# Reviewing a minibinder against a RelE/ParE family toxin

The surface under the binder combines a helical stretch near the target's C-terminus with neighbouring strands and loops, mixing aromatic and charged side chains. The target is a type II toxin-antitoxin system RelE/ParE family toxin from Eggerthellaceae, and the binder is a helical protein of 70 residues. All structures and binding outcomes here are computed predictions, with no experimental measurement behind them.

Target sequence: MNTDFSICVTDAFDDDLRDVLSYLMVDCGSPNAAERMVRAVDRAKELLTCSPFMNAVSSRPRWLGRSYREHYVLKYVIVYRIDGEVVWFLRLFHQTQLYERFVTEWAGSK

Starting binder: SNDEIRAFVKMVAAQGAEPFITFLDLLLEAVDDPEQKAILESIKGKAERDFDNLTEQLVEELVDFLIKYS

A model of the two together, with the target as the first chain:
């Protein structure tokens, strides 16, 4: 079987992850939760190296372009794109942030 | 688009009752009209009572609401 995909992360993803870990460590006072998040991201990298197409292309076209996918990790969402044989991790959001963005755009359009 | 609204609501509903209700609460905070609030509160009440049996109905009710008042 071909497992040639590699994982790259953007500066934005690194910043997002740093913010999440700081929130868990500092605001929640939970180094154990932060450690679980790091391990969950590492497991997501391993999984997506082997099965990058497991998640369908997202129907939300305007936020990061039209060809991105979503992978859920502990109530967070990794937004990624496949470019050739590279899986690019683009952003990391709490799932509620996606709902808030939808509601804001919907309310602003009416 | 209407297709985008339906796809998003289906995606939220697929994650379970709690995420669906969270989404409804965010909509309730964004809506000022009492008639629109009443519709959203009716959907929320059904989700709190019986989401698993009513999922498709609740998705369609919420999609219809979002299209009508978009």
């Amino acid at each position: 079987m071909n497992t040639d995909f590699s994982i790259c992360v953007t500066d934005a993803f690194d910043d997002d992850l740093r913010d999440v870990l700081s929130y868990l460590m500092v605001d929640c006072g939970s180094p154990n939760a932060a450690e679980r998040m790091v391990r969950a991201v590492d497991r997501a990298k391993e999984l997506l190296t082997c099965s990058p197409f497991m998640n369908a292309v997202s129907s939300r076209p305007r936020w990061l372009g039209r060809s991105y996918r979503e992978h859920y990790v502990l109530k967070y969402v990794i937004v990624y794109r496949i470019d050739g044989e590279v899986v690019w991790f683009l952003r990391l959001f709490h799932q509620t942030q996606l709902y808030e963005r939808f509601v804001t755009e919907w309310a602003g359009s009416k | 688009s209407n297709d985008e609204i339906r796809a998003f609501v289906k995606m939220v509903a697929a994650q379970g009752a709690e995420p669906f209700i969270t989404f409804l609460d965010l909509l309730l905070e964004a809506v000022d009209d009492p008639e629109q609030k009443a519709i959203l509160e009716s959907i929320k009440g059904k989700a709190e009572r019986d989401f698993d049996n009513l999922t498709e109905q609740l998705v369609e009710e919420l999609v219809d609401f979002l299209i009508k008042y978009s």

Each round makes replacements in the binder and compares the result with the baseline, the best design up to that point.

## Round 1: L66→Q

L66→Q, in helix 4, is predicted to destabilize the complex severely. The leucine rests against target F102 and W106, and its backbone hydrogen-bonds to W106. With glutamine, the model cannot place the binder reliably. A polar amide is probably a poor partner for these aromatic rings. The starting design remains the baseline.

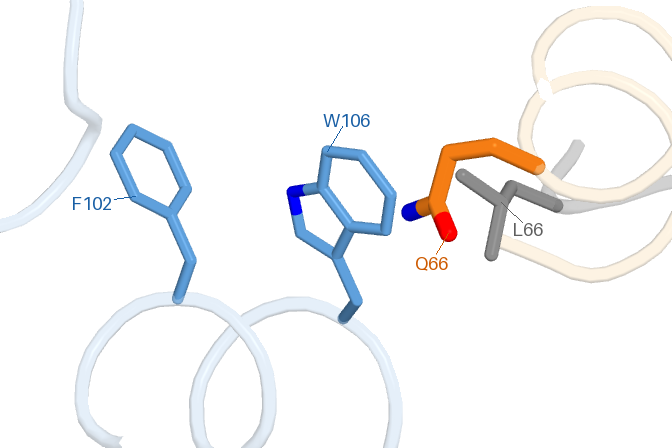
L66→Q beside target F102 and W106, with the old side chain in gray, the new one in orange and target residues in blue. Each close-up shows one of several predicted models, with close polar atoms joined by dashes; some don't hold up in repeat predictions, and the text doesn't count them.

## Round 2: L27→I and A30→K

Together, L27→I and A30→K leave predicted binding essentially unchanged. In helix 2, L27 meets target V103 and W106, while isoleucine retains only W106. Lysine reaches target V103 and A107, where alanine only grazed V103. The changes may offset each other, or both may matter little. Neither is kept.

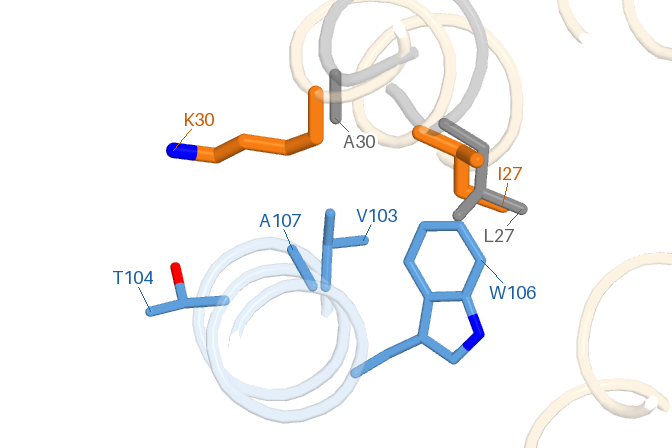
L27→I and A30→K with target V103, T104, W106 and A107.

## Round 3: Q36→S

The predicted effect of Q36→S is negligible. This helix 3 glutamine only brushes target K110, and the shorter serine has no consistent partner. The position appears peripheral, and the baseline stands.

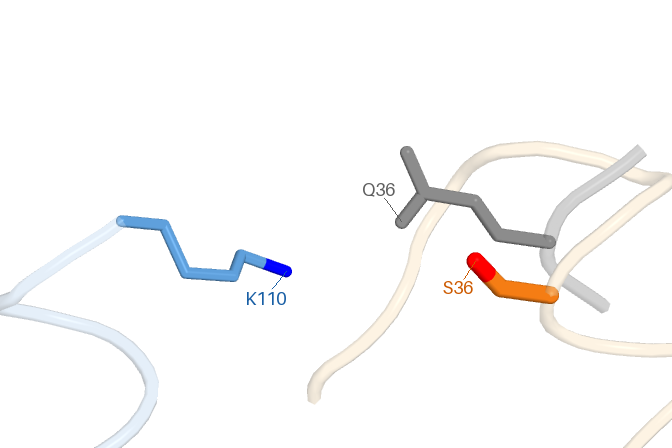
Q36→S near target K110.

## Round 4: L66→G

L66→G brings a large predicted loss and is discarded. Glycine removes the side chain that lay against target F102 and W106, and no dependable binding arrangement emerges. It may also loosen helix 4. Taken with the glutamine result, this suggests that the site needs nonpolar bulk.

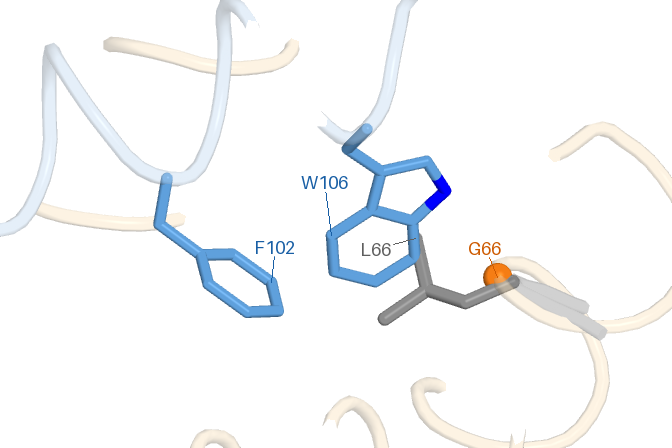
L66→G with target F102 and W106.

## Round 5: F8→V

With F8→V, the binder is predicted to bind more weakly. The helix 1 phenylalanine touches target R60, Y99 and F102, whereas valine no longer reaches Y99. Binder Q15 also loses target Y72, and binder P19 loses target Y99, although binder Q36 gains a hydrogen bond to target K110. Valine seems too small to fill the space of a ring, so F8 stays.

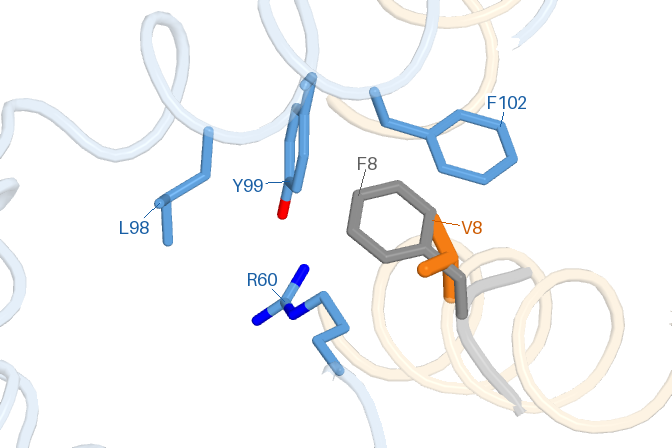
F8→V among target R60, L98, Y99 and F102.

## Round 6: Q15→G

Q15→G makes no appreciable difference to predicted binding. Glycine gives up the contact between this helix 1 position and target Y72, and binder F8 loses touch with target R60. The glutamine apparently contributes little. The baseline is unchanged.

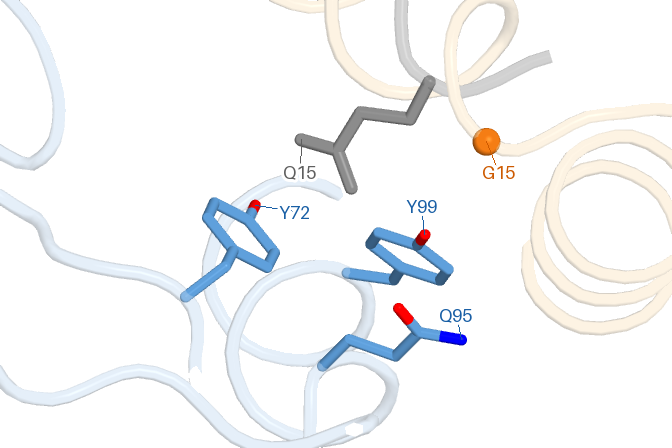
Q15→G near target Y72, Q95 and Y99.

## Round 7: E4→D

For E4→D, the predicted effect is neutral. Near the start of helix 1, glutamate lies against target P61, while the shorter aspartate meets target S59 in the same loop. Either acid seems acceptable in this setting, and E4 is retained.

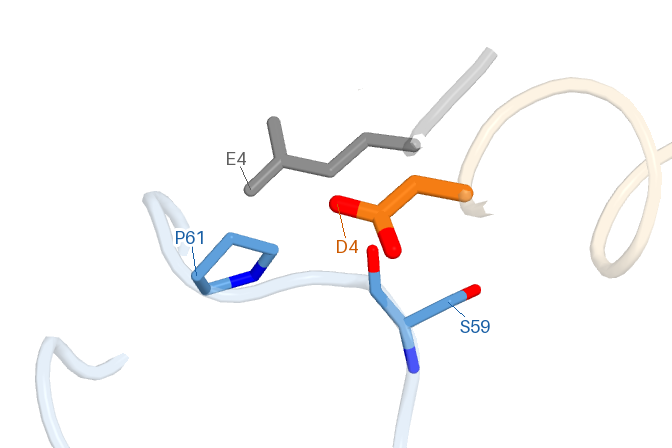
E4→D beside target S59 and P61.

## Round 8: L26→M and F65→L

The pair L26→M and F65→L is predicted to bind about as tightly as the baseline. Methionine preserves the helix 2 contacts with target Y99 and E100. In helix 4, leucine only skims target W106, which phenylalanine contacted more fully. Elsewhere, binder I5 gains target F102 and binder P19 loses target Y99. These hydrophobic exchanges appear tolerable, but are not adopted.

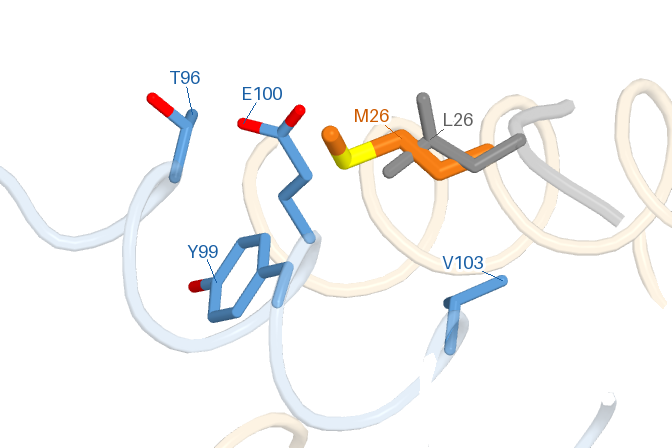
L26→M with target T96, Y99, E100 and V103.

## Round 9: F8→W and M11→K

Combining F8→W with M11→K is predicted to stabilize the complex. Tryptophan keeps target Y99 and F102, gives up R60, and adds P61 and L98. One helical turn along, methionine had only marginal contact with target R60 and Y72, while lysine forms a salt bridge with target E70.

Both the broader ring and the charge pairing are plausible contributors, and this round cannot separate them. Both enter the baseline.

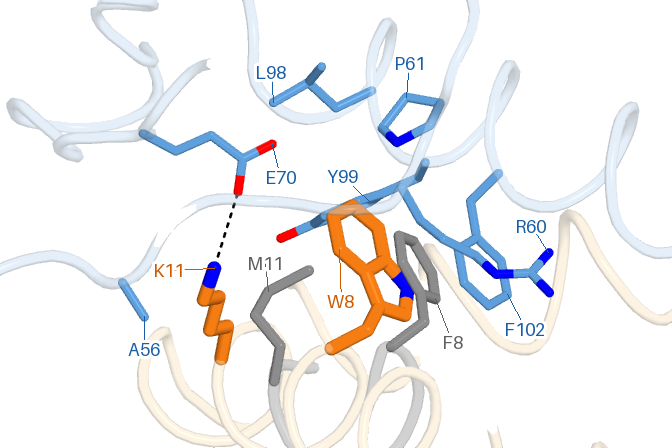
F8→W and M11→K with target R60, P61, E70, L98, Y99 and F102.

## Round 10: Q15→W

Q15→W gives a predicted gain and joins the baseline. Glutamine touched only target Y72, but tryptophan spans Y72, V77 and Y99, linking the target's strands to its helical stretch. A large ring probably fills space that glutamine left unused, which would also explain why glycine cost so little.

The surrounding contacts shift too. Binder E18 trades its salt bridge with target K75 for a hydrogen bond to target Q95, and binder P19 moves from target Y99 to Y72. Binder L26 gains target T96, while binder W8 loses target P61.

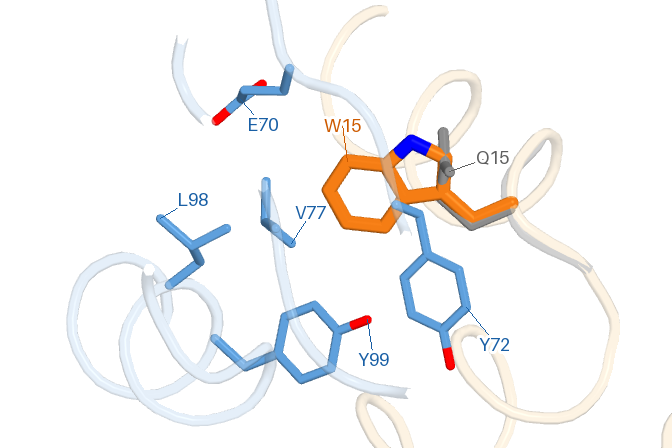
Q15→W with target E70, Y72, V77, L98 and Y99, the old binder laid onto the new pose.

## Round 11: E18→I

The predicted effect of E18→I is strongly negative. In the baseline, this helix 2 glutamate hydrogen-bonds to target Y72 and Q95. Isoleucine cannot make such bonds, and the binder's position becomes uncertain. The site likely calls for a polar hydrogen-bond acceptor, so E18 stays.

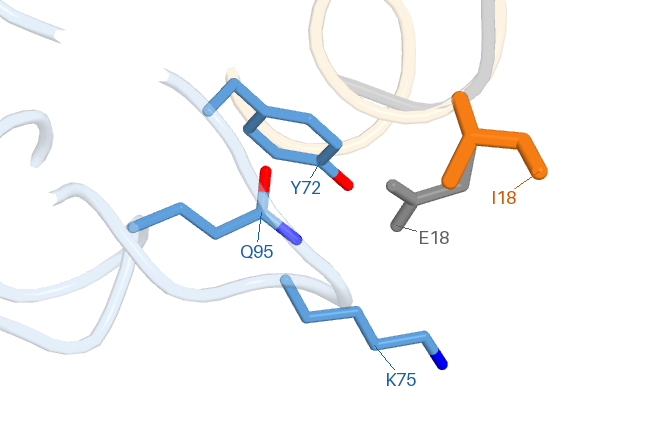
E18→I near target Y72, K75 and Q95, the variant laid onto the earlier design's pose.

## Round 12: W15→Y

W15→Y is predicted to destabilize the complex. Tyrosine holds on to target Y72 but reaches neither V77 nor Y99. Binder E18 loses its hydrogen bond to target Q95, while binder E4 gains one to target S59. Aromatic character alone seems insufficient, with tryptophan's larger double ring needed to span the site. The baseline keeps W15.

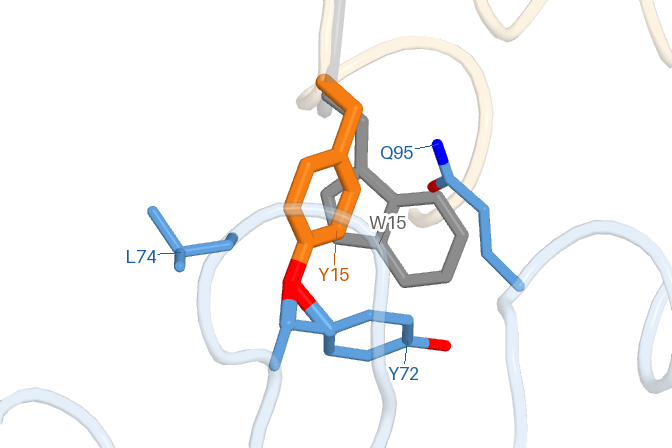
W15→Y with target Y72, L74 and Q95, the old binder laid onto the new pose.

## Round 13: L27→I and F65→G

A large predicted loss follows L27→I with F65→G. Both original side chains lie against target W106, with L27 also touching target V103, and the variant has no trustworthy docked structure. Since I27 was tolerated in round 2, glycine is the likelier cause: it strips away a ring and may weaken helix 4. The two are not tested separately, however, and both are dropped.

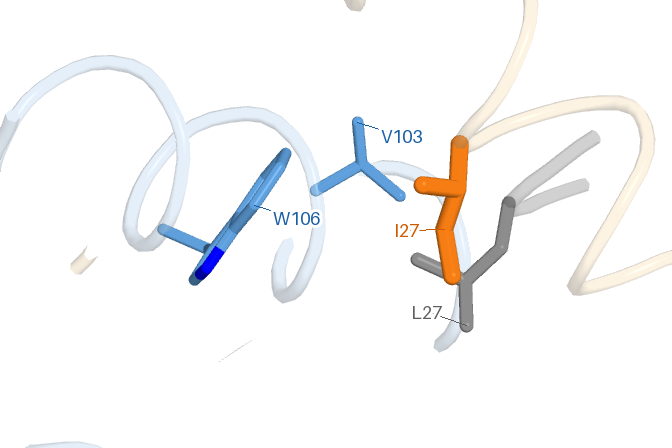
L27→I beside target V103 and W106.

## Round 14: W8→Y and A30→S

With W8→Y and A30→S, the binder is predicted to bind more tightly. Tyrosine sits against target R60 and F102, where tryptophan met L98, Y99 and F102. Serine, like alanine, only grazes target V103, and now brushes W106 too. Binder E4 gains a salt bridge with target R62, and binder K11 a hydrogen bond to target S58.

Tyrosine may let helix 1 settle better against the target's polar loop, though its share cannot be separated from serine's. Both are carried into the baseline.

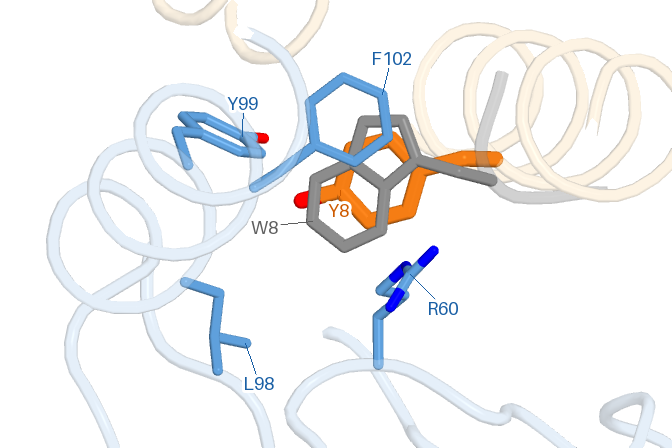
W8→Y among target R60, L98, Y99 and F102.

## Round 15: T22→L and F65→V

T22→L with F65→V is predicted to destabilize the complex substantially. The binder shifts on the target, so that position 22 in helix 2 leaves target Q95 and Y99 for W63 and Y68. Valine has no lasting contact where F65 met target W106. The links from binder E4, K11 and E18 to target R62, S58 and Q95, respectively, also disappear.

Crowding at position 22 or lost bulk at position 65 could each unseat the binder. Neither replacement is retained.

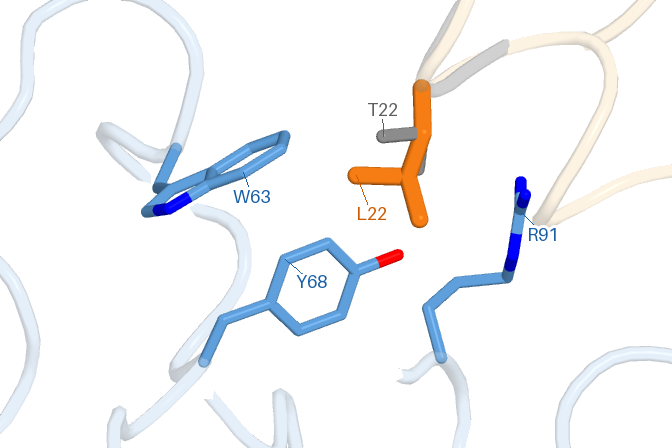
T22→L with target W63, Y68 and R91, the old binder laid onto the new pose.

## Round 16: W15→Q and P19→M

Predicted binding is much weaker with W15→Q and P19→M. Glutamine keeps target Y72 and hydrogen-bonds to target Q95, but loses V77 and Y99. In helix 2, methionine meets target Y99 where proline met Y72. Binder E4, K11 and E18 again lose their links to target R62, S58 and Q95.

Removing tryptophan probably explains much of this, given rounds 10 and 12, and methionine's own effect is unknown. The baseline holds.

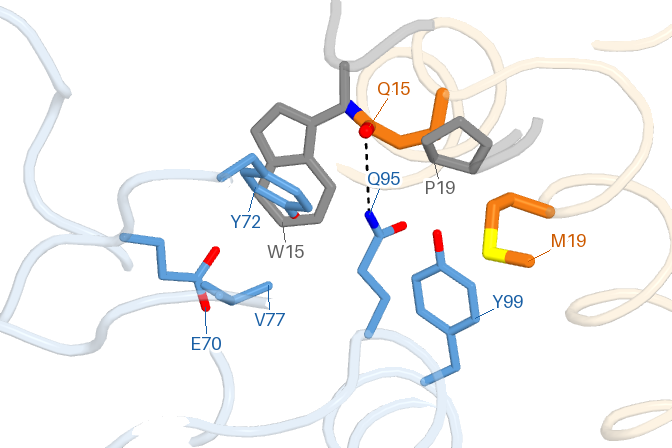
W15→Q and P19→M with target E70, Y72, V77, Q95 and Y99.

## Round 17: K11→S and E18→V

Making K11→S and E18→V together has a strongly negative predicted effect. Lysine had bonded to target S58 and E70, and glutamate to target Q95. Serine is short and uncharged, valine is nonpolar, and the model finds no convincing placement for the variant. The outcome echoes E18→I, so it does not establish how much K11 matters alone. Both replacements are set aside.

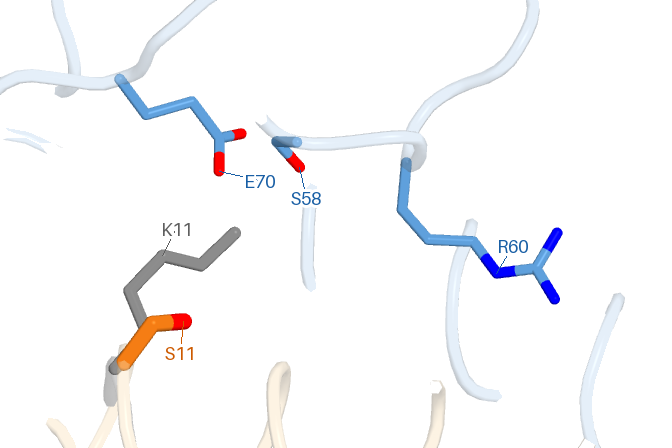
K11→S near target S58, R60 and E70, the variant laid onto the earlier design's pose.

## Round 18: F23→L and L66→E

F23→L and L66→E produce a steep predicted loss. In helix 2, F23 lies against target Y99 and F102, while L66 covers target F102 and W106. How the variant would dock is unresolved. A charge at position 66 could be enough to explain this, since glutamine and glycine were each so costly there, which leaves the effect of L23 open. The baseline keeps F23 and L66.

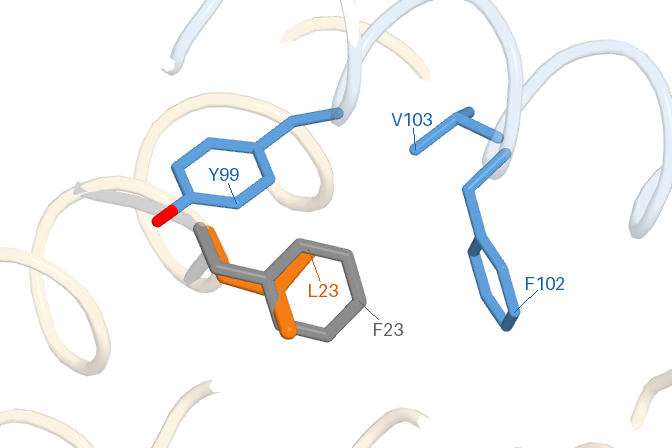
F23→L with target Y99, F102 and V103, the variant laid onto the earlier design's pose.

## Round 19: Y8→F and W15→Q

Restoring the starting residues through Y8→F and W15→Q is predicted to weaken binding greatly. Phenylalanine keeps target F102 but exchanges R60 for Y99, and glutamine touches only target Y72. Binder P19 gains target Y99 and binder F23 gains target V103, yet the links from binder E4, K11 and E18 to target R62, S58 and Q95 are lost.

Those links also vanished in round 16 with Y8 present, suggesting that W15 helps hold them in position. The baseline is left as it is.

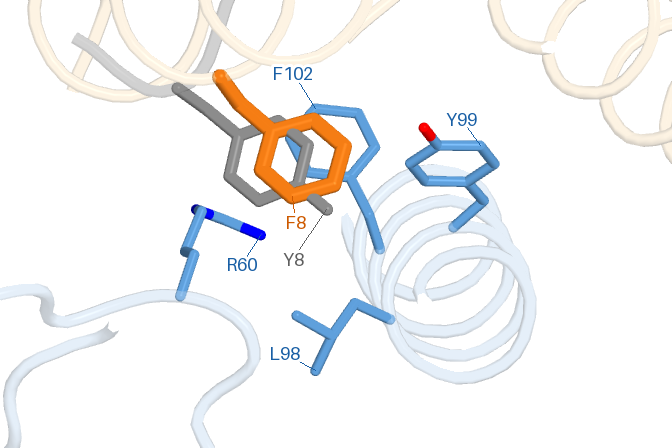
Y8→F among target R60, L98, Y99 and F102.

## The resulting design

The best design is the baseline from round 14, which differs from the start by F8→Y, M11→K, Q15→W and A30→S. It is predicted to bind far more tightly than the starting binder, and its interface is modelled with confidence.

Final binder: SNDEIRAYVKKVAAWGAEPFITFLDLLLESVDDPEQKAILESIKGKAERDFDNLTEQLVEELVDFLIKYS

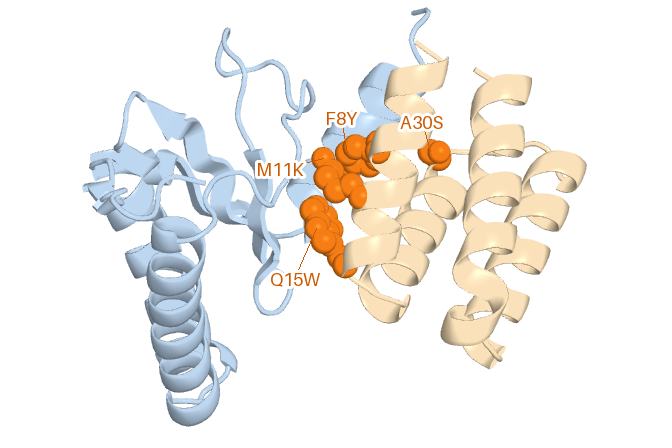
The whole final complex, with the target in pale blue, the binder in pale orange and the side chains that differ from the start as orange spheres.

## What this target wants from a binder

The predictions favor hydrophobic cover over target Y99, F102, V103 and W106, supplied by binder V12, F23, L26, L27, V31, F65 and L66. Leucine at position 66 is especially well supported, since glutamine and glycine each bring a large predicted loss. Position 65 tolerates leucine, whereas valine and glycine appear only in pairs with much weaker predicted binding.

In helix 1, the predictions favor tryptophan at position 15, spanning target Y72, V77 and Y99. This is the only gain traced to a single replacement. Position 8 suits an aromatic ring against target F102, with tyrosine present in the best combination.

Around this core, the favored design has matched polar partners: binder E18 with target Q95, binder K11 with target E70 and S58, and binder E4 with target R60 and R62. Of these, E18 has the most direct support.

The predictions argue against polar residues or glycine at position 66, branched nonpolar residues at 18, anything smaller than tryptophan at 15, and shrinking position 8 to valine.